# Nanobody mutations against a SpoIIAA-like protein from Chryseolinea

Target, a SpoIIAA-like protein or one domain of it: MPHIYTLRQDADEILVVDYTGCNEAQMMQLATKFRELIQTRSEPVLAMAIFNDRTYVTPTFMRHAEKESGAVMPLLEKVAFVGLSTTKRIILQGYNILFGRTFQPFETQEEAIRYLVDRSQSDKKSPY

Starting nanobody: EVQLVESGGGLVQAGGSLRLSCVASGIISDDRLMAWYRQPPGNERDWVATIVLEITYSADSVKGRFTVSRDNAKNTLYLQMNSLEPEDTATYYCWDFIEEIWGQGTLVTVSS

Folding the sequences together gives this model.
């Protein structure tokens, strides 16, 4: 059963939403619950979303998730996506350009976690 | 301001083929994510296939049988449906990601 939970990596807390095994309706509900959880945080959030090849990332889910993430954009410090196919990674890059997002795709959770906790860029906005 | 109009539906025998069209009016970029959905009688609307740029993907239930394509010069999205089965009977809808708009739908009936 896909869940929303927290991971601790050293001093950092990562909020996780796991969409694996979910149908579209469940994914829509999880996206809303995830946004609500983000809104309870007093500090910027490190977030990770997990998919696999069997997870249907439908267009209506993508649009719903965009609206939910847009509502909490100032609270999101870094967002990582795990388990997207090559096709869906390309779609994510188009999505990033369209909505001014910097969501990053990774093959493994370990790679995503390393990205999320990397302090080299977290202290302030990009100089550019 | 963008409207979507589906066409090409009708009655077809099982095993047959049909091509649906979705013509977009108004300004629509050729890079837009667009999709086909279908609503079987008495059921909820189900995702069928998506296209963005030249990349397509589809539901497992139609993979290998249905092909989505786009003619950017005509501002038209297509769904080529082959090896049709009675279970494919539904109203087929075109959907645009940016405007979140649906067409009015086109009915496909597949008879035994």
């Amino acid at each position: 059963m896909p869940h929303i939970y927290t991971l601790r990596q050293d001093a950092d807390e990562i909020l996780v939403v796991d969409y694996t095994g979910c149908n579209e309706a469940q994914m829509m509900q999880l996206a809303t619950k995830f946004r609500e959880l983000i809104q309870t945080r007093s500090e910027p959030v490190l977030a990770m979303a997990i998919f696999n090849d069997r997870t249907y990332v439908t267009p209506t889910f993508m649009r719903h998730a965009e609206k939910e993430s847009g509502a909490v954009m100032p609270l999101l410090e870094k967002v990582a996506f795990v388990g997207l196919s090559t096709t869906k990674r390309i779609i994510l890059q188009g999505y990033n350009i369209l909505f001014g997002r910097t969501f990053q795709p990774f093959e493994t959770q370990e790679e995503a976690i390393r990205y999320l906790v990397d302090r080299s860029q977290s202290d302030k906005k990009s100089p550019y | 301001e963008v409207q979507l109009v589906e066409s090409g539906g009708g009655l077809v025998q099982a095993g047959g083929s049909l091509r649906l069209s979705c013509v977009a009016s108004g300004i629509i970029s050729d890079d837009r994510l667009m999709a086909w959905y279908r609503q079987p009688p008495g059921n909820e609307r189900d995702w069928v296939a998506t296209i963005v740029l030249e990349i397509t993907y589809s539901a497992d239930s139609v993979k290998g049988r249905f092909t989505v394509s786009r003619d950017n010069a005509k501002n038209t999205l297509y769904l080529q449906m082959n090896s049709l089965e009675p279970e494919d009977t539904a109203t087929y809808y075109c959907w645009d990601f940016i405007e979140e708009i649906w067409g009015q739908g086109t009915l496909v009936t597949v008879s035994s």

The site is mostly helical, with target Pro59, Thr60, Met62 and Arg63 on one stretch and Thr87, Ile91, Tyr95, Leu98 and Phe99 on another. All three CDRs reach it, as do the binder's framework residues Tyr37, Trp47 and Trp102. Numbering is sequential along each chain, without an antibody scheme.

All structures and binding effects here are computed predictions, not measurements. Each mutant is made from, and compared with, the best design so far.

## 1. T50S

T50S is expected to reduce affinity. The binder's Thr50, in CDR2, rests against target Pro59. Serine keeps the hydroxyl but lacks the methyl group, which may be what fits the proline ring. The mutant has no reliable pose to confirm this, and threonine stays.

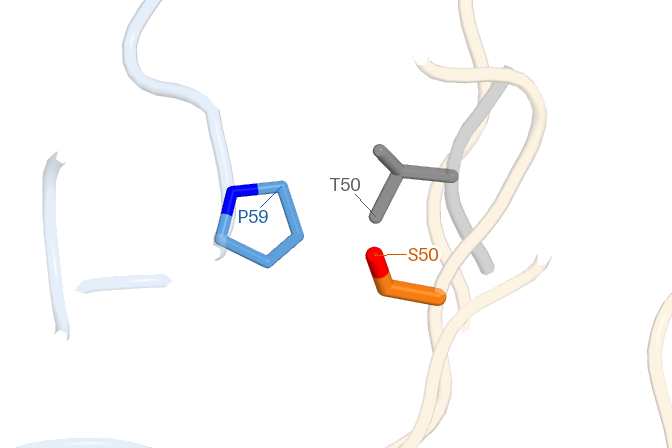
T50S beside target Pro59, with the old side chain gray, the new one orange and the target blue. Dashes in these pictures mark polar contacts in a single prediction; only those that persist from model to model count as bonds in the text.

## 2. F97L

With F97L, affinity is expected to fall. The binder's Phe97, in CDR3, lies against target Met62, Arg63, Tyr95 and Phe99. Leucine is also hydrophobic but probably cannot cover the same surface as a flat ring. The mutant's placement is uncertain, and it is set aside.

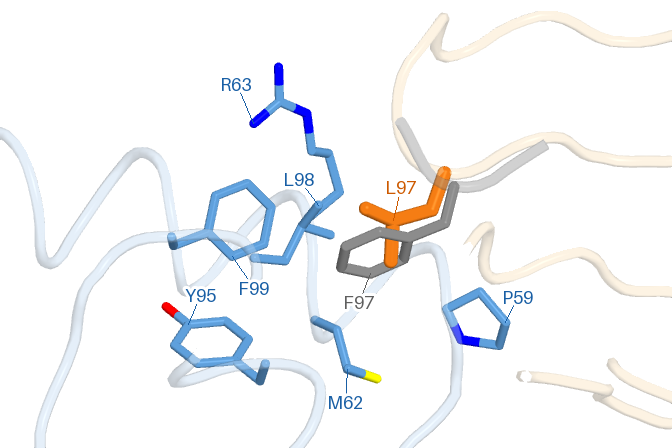
F97L among target Met62, Arg63, Tyr95 and Phe99.

## 3. V52N

V52N is expected to lower affinity. The binder's Val52, in CDR2, touches target Ile91, whose hydrocarbon side chain offers an amide no hydrogen-bond partner. That mismatch is a plausible cause, though no dependable pose emerges. Valine remains.

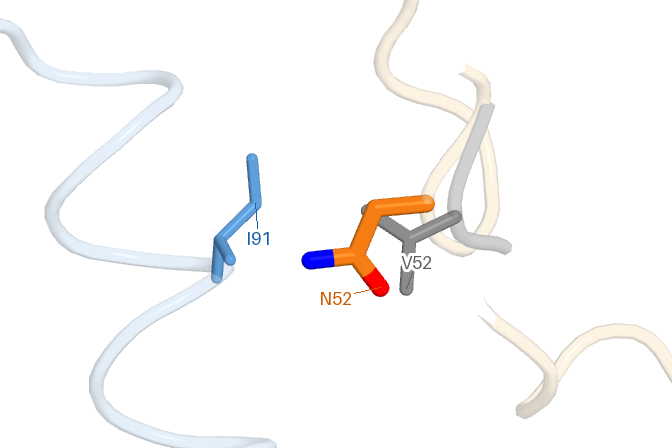
V52N, laid onto the earlier design's pose, beside target Ile91.

## 4. W95Y + E100Q

Reduced affinity is expected for W95Y + E100Q. In the binder's CDR3, Trp95 covers target Pro59, Thr60 and Arg63, while Glu100 forms salt bridges with target Arg63 and Lys67. The mutations shrink the ring and remove the charge. Either could be responsible, and the new pose is unresolved. Neither is kept.

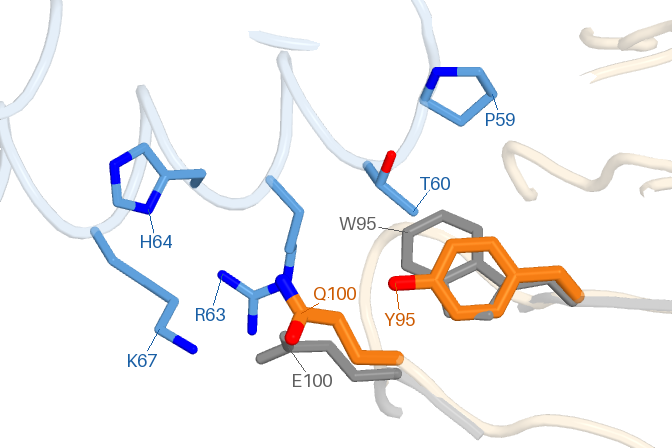
W95Y + E100Q, laid onto the earlier design's pose, near target Pro59, Thr60, Arg63 and Lys67.

## 5. Y57I + E100Y

Y57I + E100Y is expected to reduce affinity. The binder's Tyr57, in CDR2, touches target Thr87 and Ile91 and hydrogen-bonds to the backbone of target Val57. Isoleucine cannot make that bond, and tyrosine at binder position 100 cannot form salt bridges. The effects cannot be separated, and the mutant, which has no trustworthy pose, is dropped.

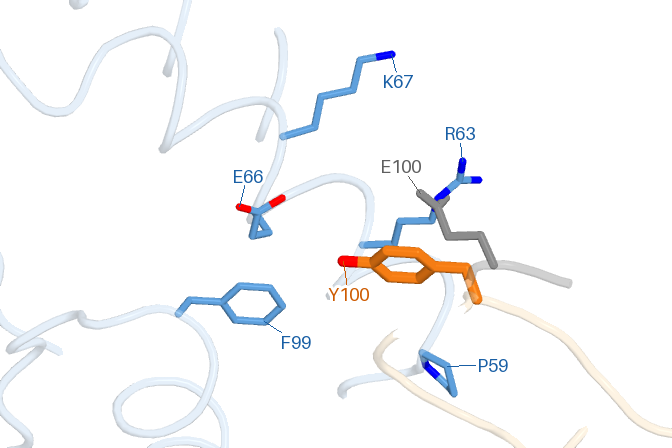
E100Y near target Arg63, Glu66 and Lys67.

## 6. L33F

L33F is expected to enhance affinity. In the binder's CDR1, Leu33 contacts target Pro59 and Met62. Phenylalanine keeps both and reaches target Leu98, while binder Val52 gains contact with target Gly94. The larger ring seems to fill the hydrophobic space between the two helical stretches. This becomes the best design so far.

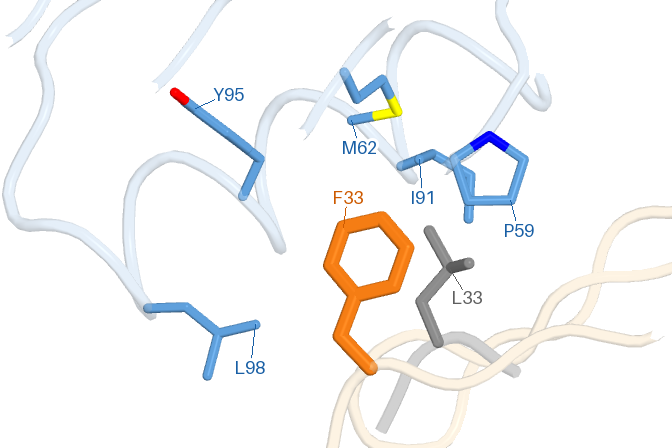
L33F among target Pro59, Met62, Ile91, Tyr95 and Leu98.

## 7. I55M + A59S

I55M + A59S is expected to leave affinity about the same. In the binder's CDR2, Ile55 meets target Ile90 and Ile91, whereas methionine meets only Ile90. Binder residue 59 just grazes target Tyr56 as either alanine or serine. These positions may have some latitude, but the pair is not adopted.

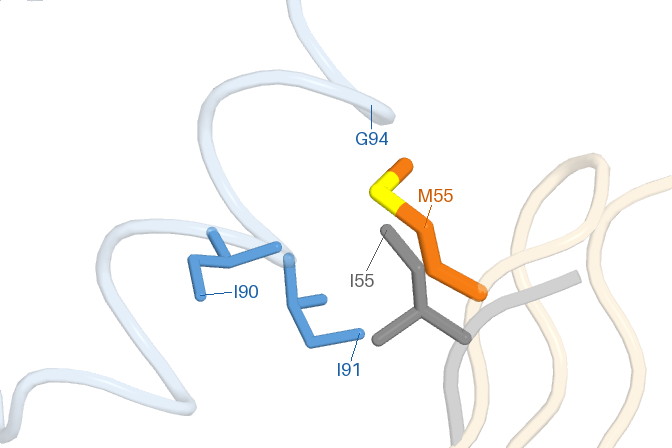
I55M near target Ile90, Ile91 and Gly94.

## 8. A35V

A35V is expected to reduce affinity sharply. The binder's Ala35, in CDR1, sits against target Pro59, which binder Phe33, Tyr37, Trp47, Thr50 and Trp95 also surround. A branched side chain probably crowds this pocket, though the mutant cannot be placed reliably. Alanine stays.

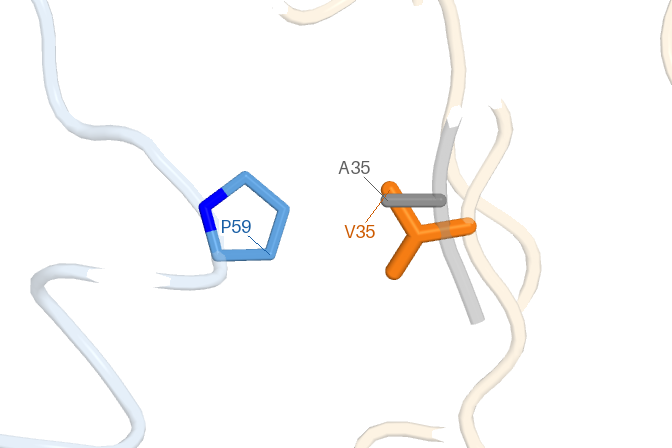
A35V beside target Pro59.

## 9. Y57E + E100D

For Y57E + E100D, the expected result is lower affinity. Binder Glu57 keeps tyrosine's contacts with target Thr87 and Ile91 and adds a salt bridge to target Lys88. The shorter binder Asp100 still pairs with target Arg63 but loses Lys67. That loss may outweigh the gain, or glutamate may itself fit poorly at 57. Both mutations are discarded.

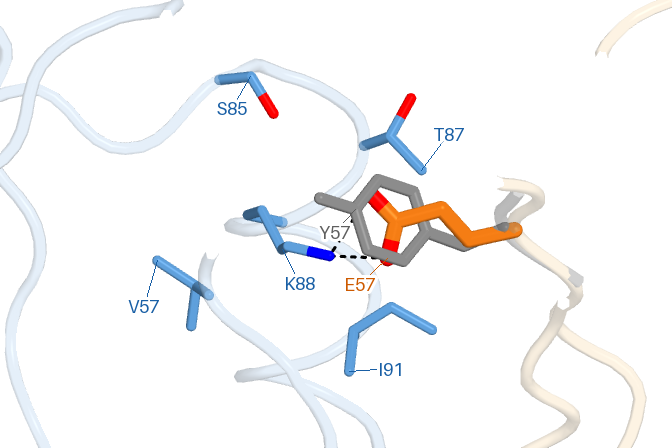
Y57E near target Thr87, Lys88 and Ile91.

## 10. Y57D

Y57D is expected to enhance affinity greatly. Like tyrosine, binder Asp57 touches target Thr87 and Ile91, but it also forms a salt bridge with target Lys88, the likely source of the gain. Glutamate made that bridge too, so the contrast with mutant 9 could reflect aspartate's shorter reach, the retained binder Glu100, or both. Asp57 joins Phe33 in the best design so far.

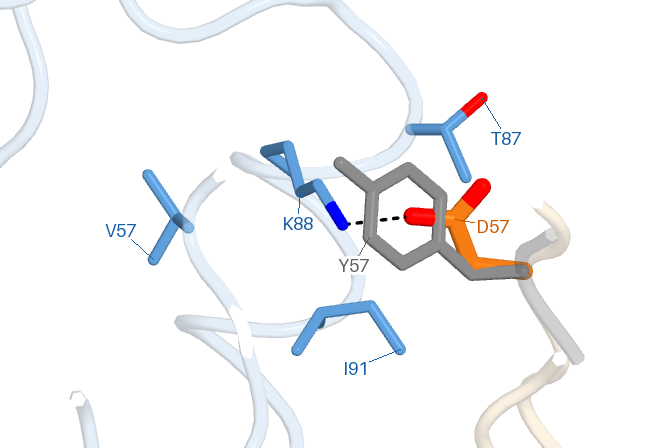
Y57D near target Thr87, Lys88 and Ile91.

## 11. V52N

On this background, V52N is expected to cause a large drop in affinity. Binder Val52 fits against target Ile91 and Gly94, which asparagine only brushes. Its neighbors suffer too: binder Phe33 loses target Leu98, and binder Leu53 loses target Ile97 and Leu98. Despite a new hydrogen bond from binder Tyr37 to target Glu24, the polar side chain appears to loosen the whole hydrophobic patch. Valine is retained.

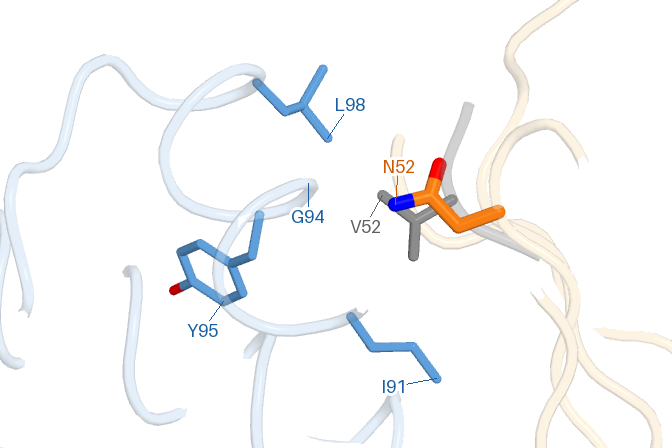
V52N near target Ile91, Gly94, Tyr95 and Leu98.

## 12. F33L

The reversion F33L is expected to reduce affinity substantially. Binder Phe33 spans target Pro59, Met62 and Leu98, while leucine now reaches only Pro59. Binder Arg32 also loses target Leu98, and binder Val52 loses target Ile91 and Gly94. As in mutant 6, the ring seems to support the packing around it, and it stays.

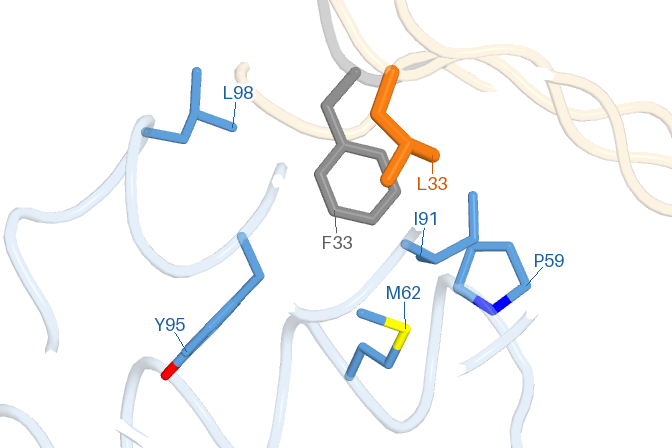
F33L among target Pro59, Met62, Ile91, Tyr95 and Leu98.

## 13. R32K

Little change in affinity is expected from R32K. At this CDR1 position in the binder, arginine and lysine both lie against target Leu98. The contact probably needs only the hydrocarbon stem they share. Arginine is left in place.

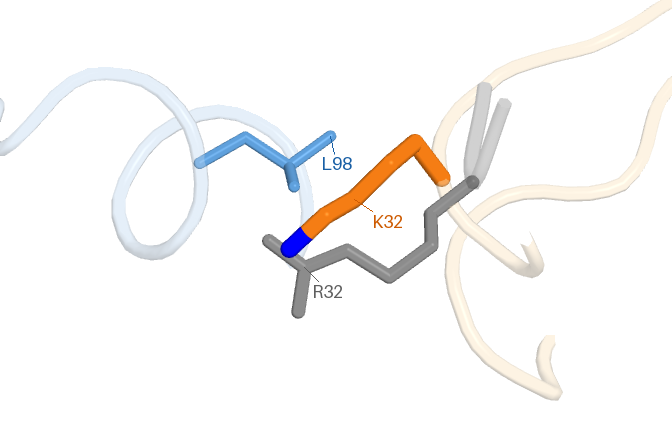
R32K beside target Leu98.

## 14. F97Y + I98L

F97Y + I98L is expected to enhance affinity. Binder Tyr97 preserves the ring's contacts with target Met62, Arg63, Tyr95 and Phe99 and adds a hydrogen bond to target Glu66. Binder Leu98, like isoleucine, touches target Phe99 and hydrogen-bonds through its backbone to target Arg63. Binder Phe33 shifts from target Leu98 to Phe99. The new hydroxyl is a plausible explanation, but neither mutation is tried alone. Both enter the best design so far.

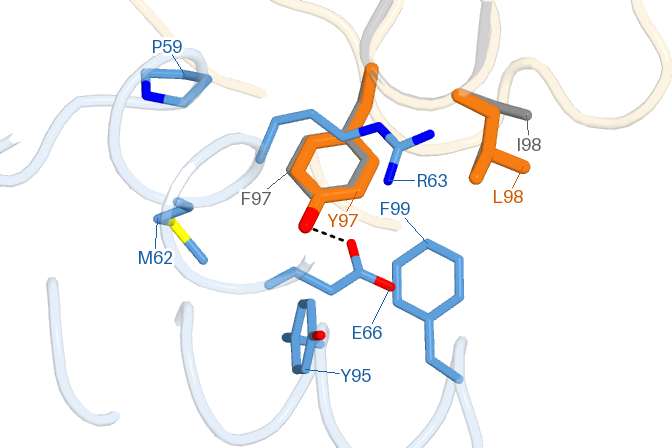
F97Y + I98L near target Met62, Arg63, Glu66, Tyr95 and Phe99.

## 15. A35G + V52T

A35G + V52T is expected to reduce affinity steeply. Glycine removes the binder's methyl group against target Pro59, and threonine brings a hydroxyl to the spot facing target Ile91 and Gly94. A cavity, a poorly matched polar group or both may be at fault. No credible pose is available to tell, and neither mutation is kept.

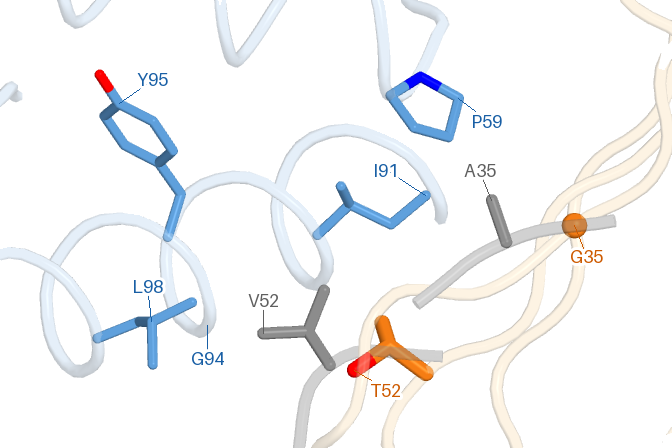
A35G + V52T near target Pro59, Ile91 and Gly94.

## 16. D30M + Y97N

Much lower affinity is expected with D30M + Y97N. In the binder's CDR1, Asp30 only skims target Leu98, and methionine makes no stable contact. Binder Asn97 gives up tyrosine's close packing and its hydrogen bond to target Glu66, while binder Leu53 loses target Gly94 and Ile97. Losing the ring is the likelier cause, in line with mutant 2, though the pair does not isolate it. The mutant is set aside.

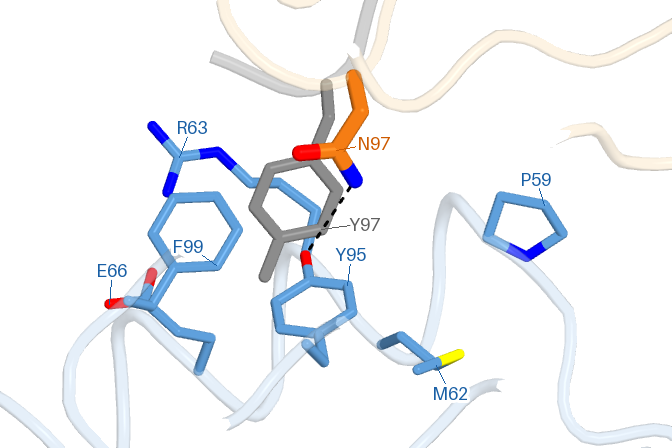
Y97N among target Met62, Arg63, Glu66, Tyr95 and Phe99.

## What this target wants from a binder

The best design overall is mutant 14, carrying L33F + Y57D + F97Y + I98L. Its interface is modelled with confidence, and its affinity is expected to be far higher than the starting nanobody's.

Final sequence: EVQLVESGGGLVQAGGSLRLSCVASGIISDDRFMAWYRQPPGNERDWVATIVLEITDSADSVKGRFTVSRDNAKNTLYLQMNSLEPEDTATYYCWDYLEEIWGQGTLVTVSS

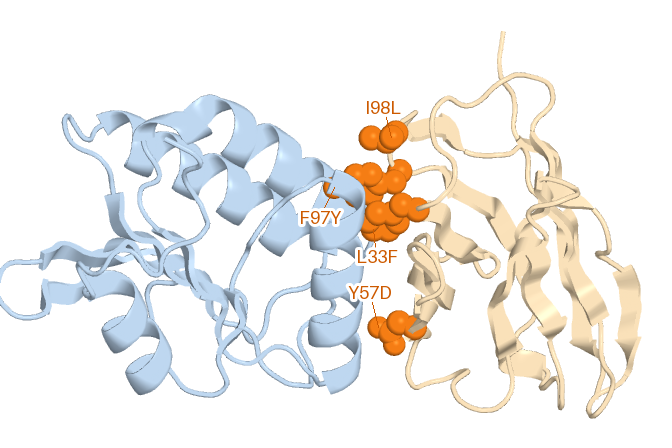
The final complex, with the target pale blue, the binder pale orange and side chains that differ from the start as orange spheres.

The predictions favor a snug pocket around target Pro59, with a small Ala35 and Thr50 among the binder's aromatic Tyr37, Trp47 and Trp95. Over the target's hydrophobic helical surface, they favor phenylalanine at binder 33, valine at 52 and an aromatic ring at 97. Tyrosine at 97, paired with leucine at 98, does best and reaches target Glu66.

They also favor acidic side chains facing the target's basic ones: binder Asp57 for Lys88, and binder Glu100 for Arg63 and Lys67. Every replacement of Glu100 fares worse, though always alongside another mutation. Binder positions 32, 55 and 59 appear to tolerate conservative changes.

The changes to avoid, on these predictions, are extra bulk at binder 35, trimming Thr50, polar groups at 52 and loss of the rings at 33 and 97.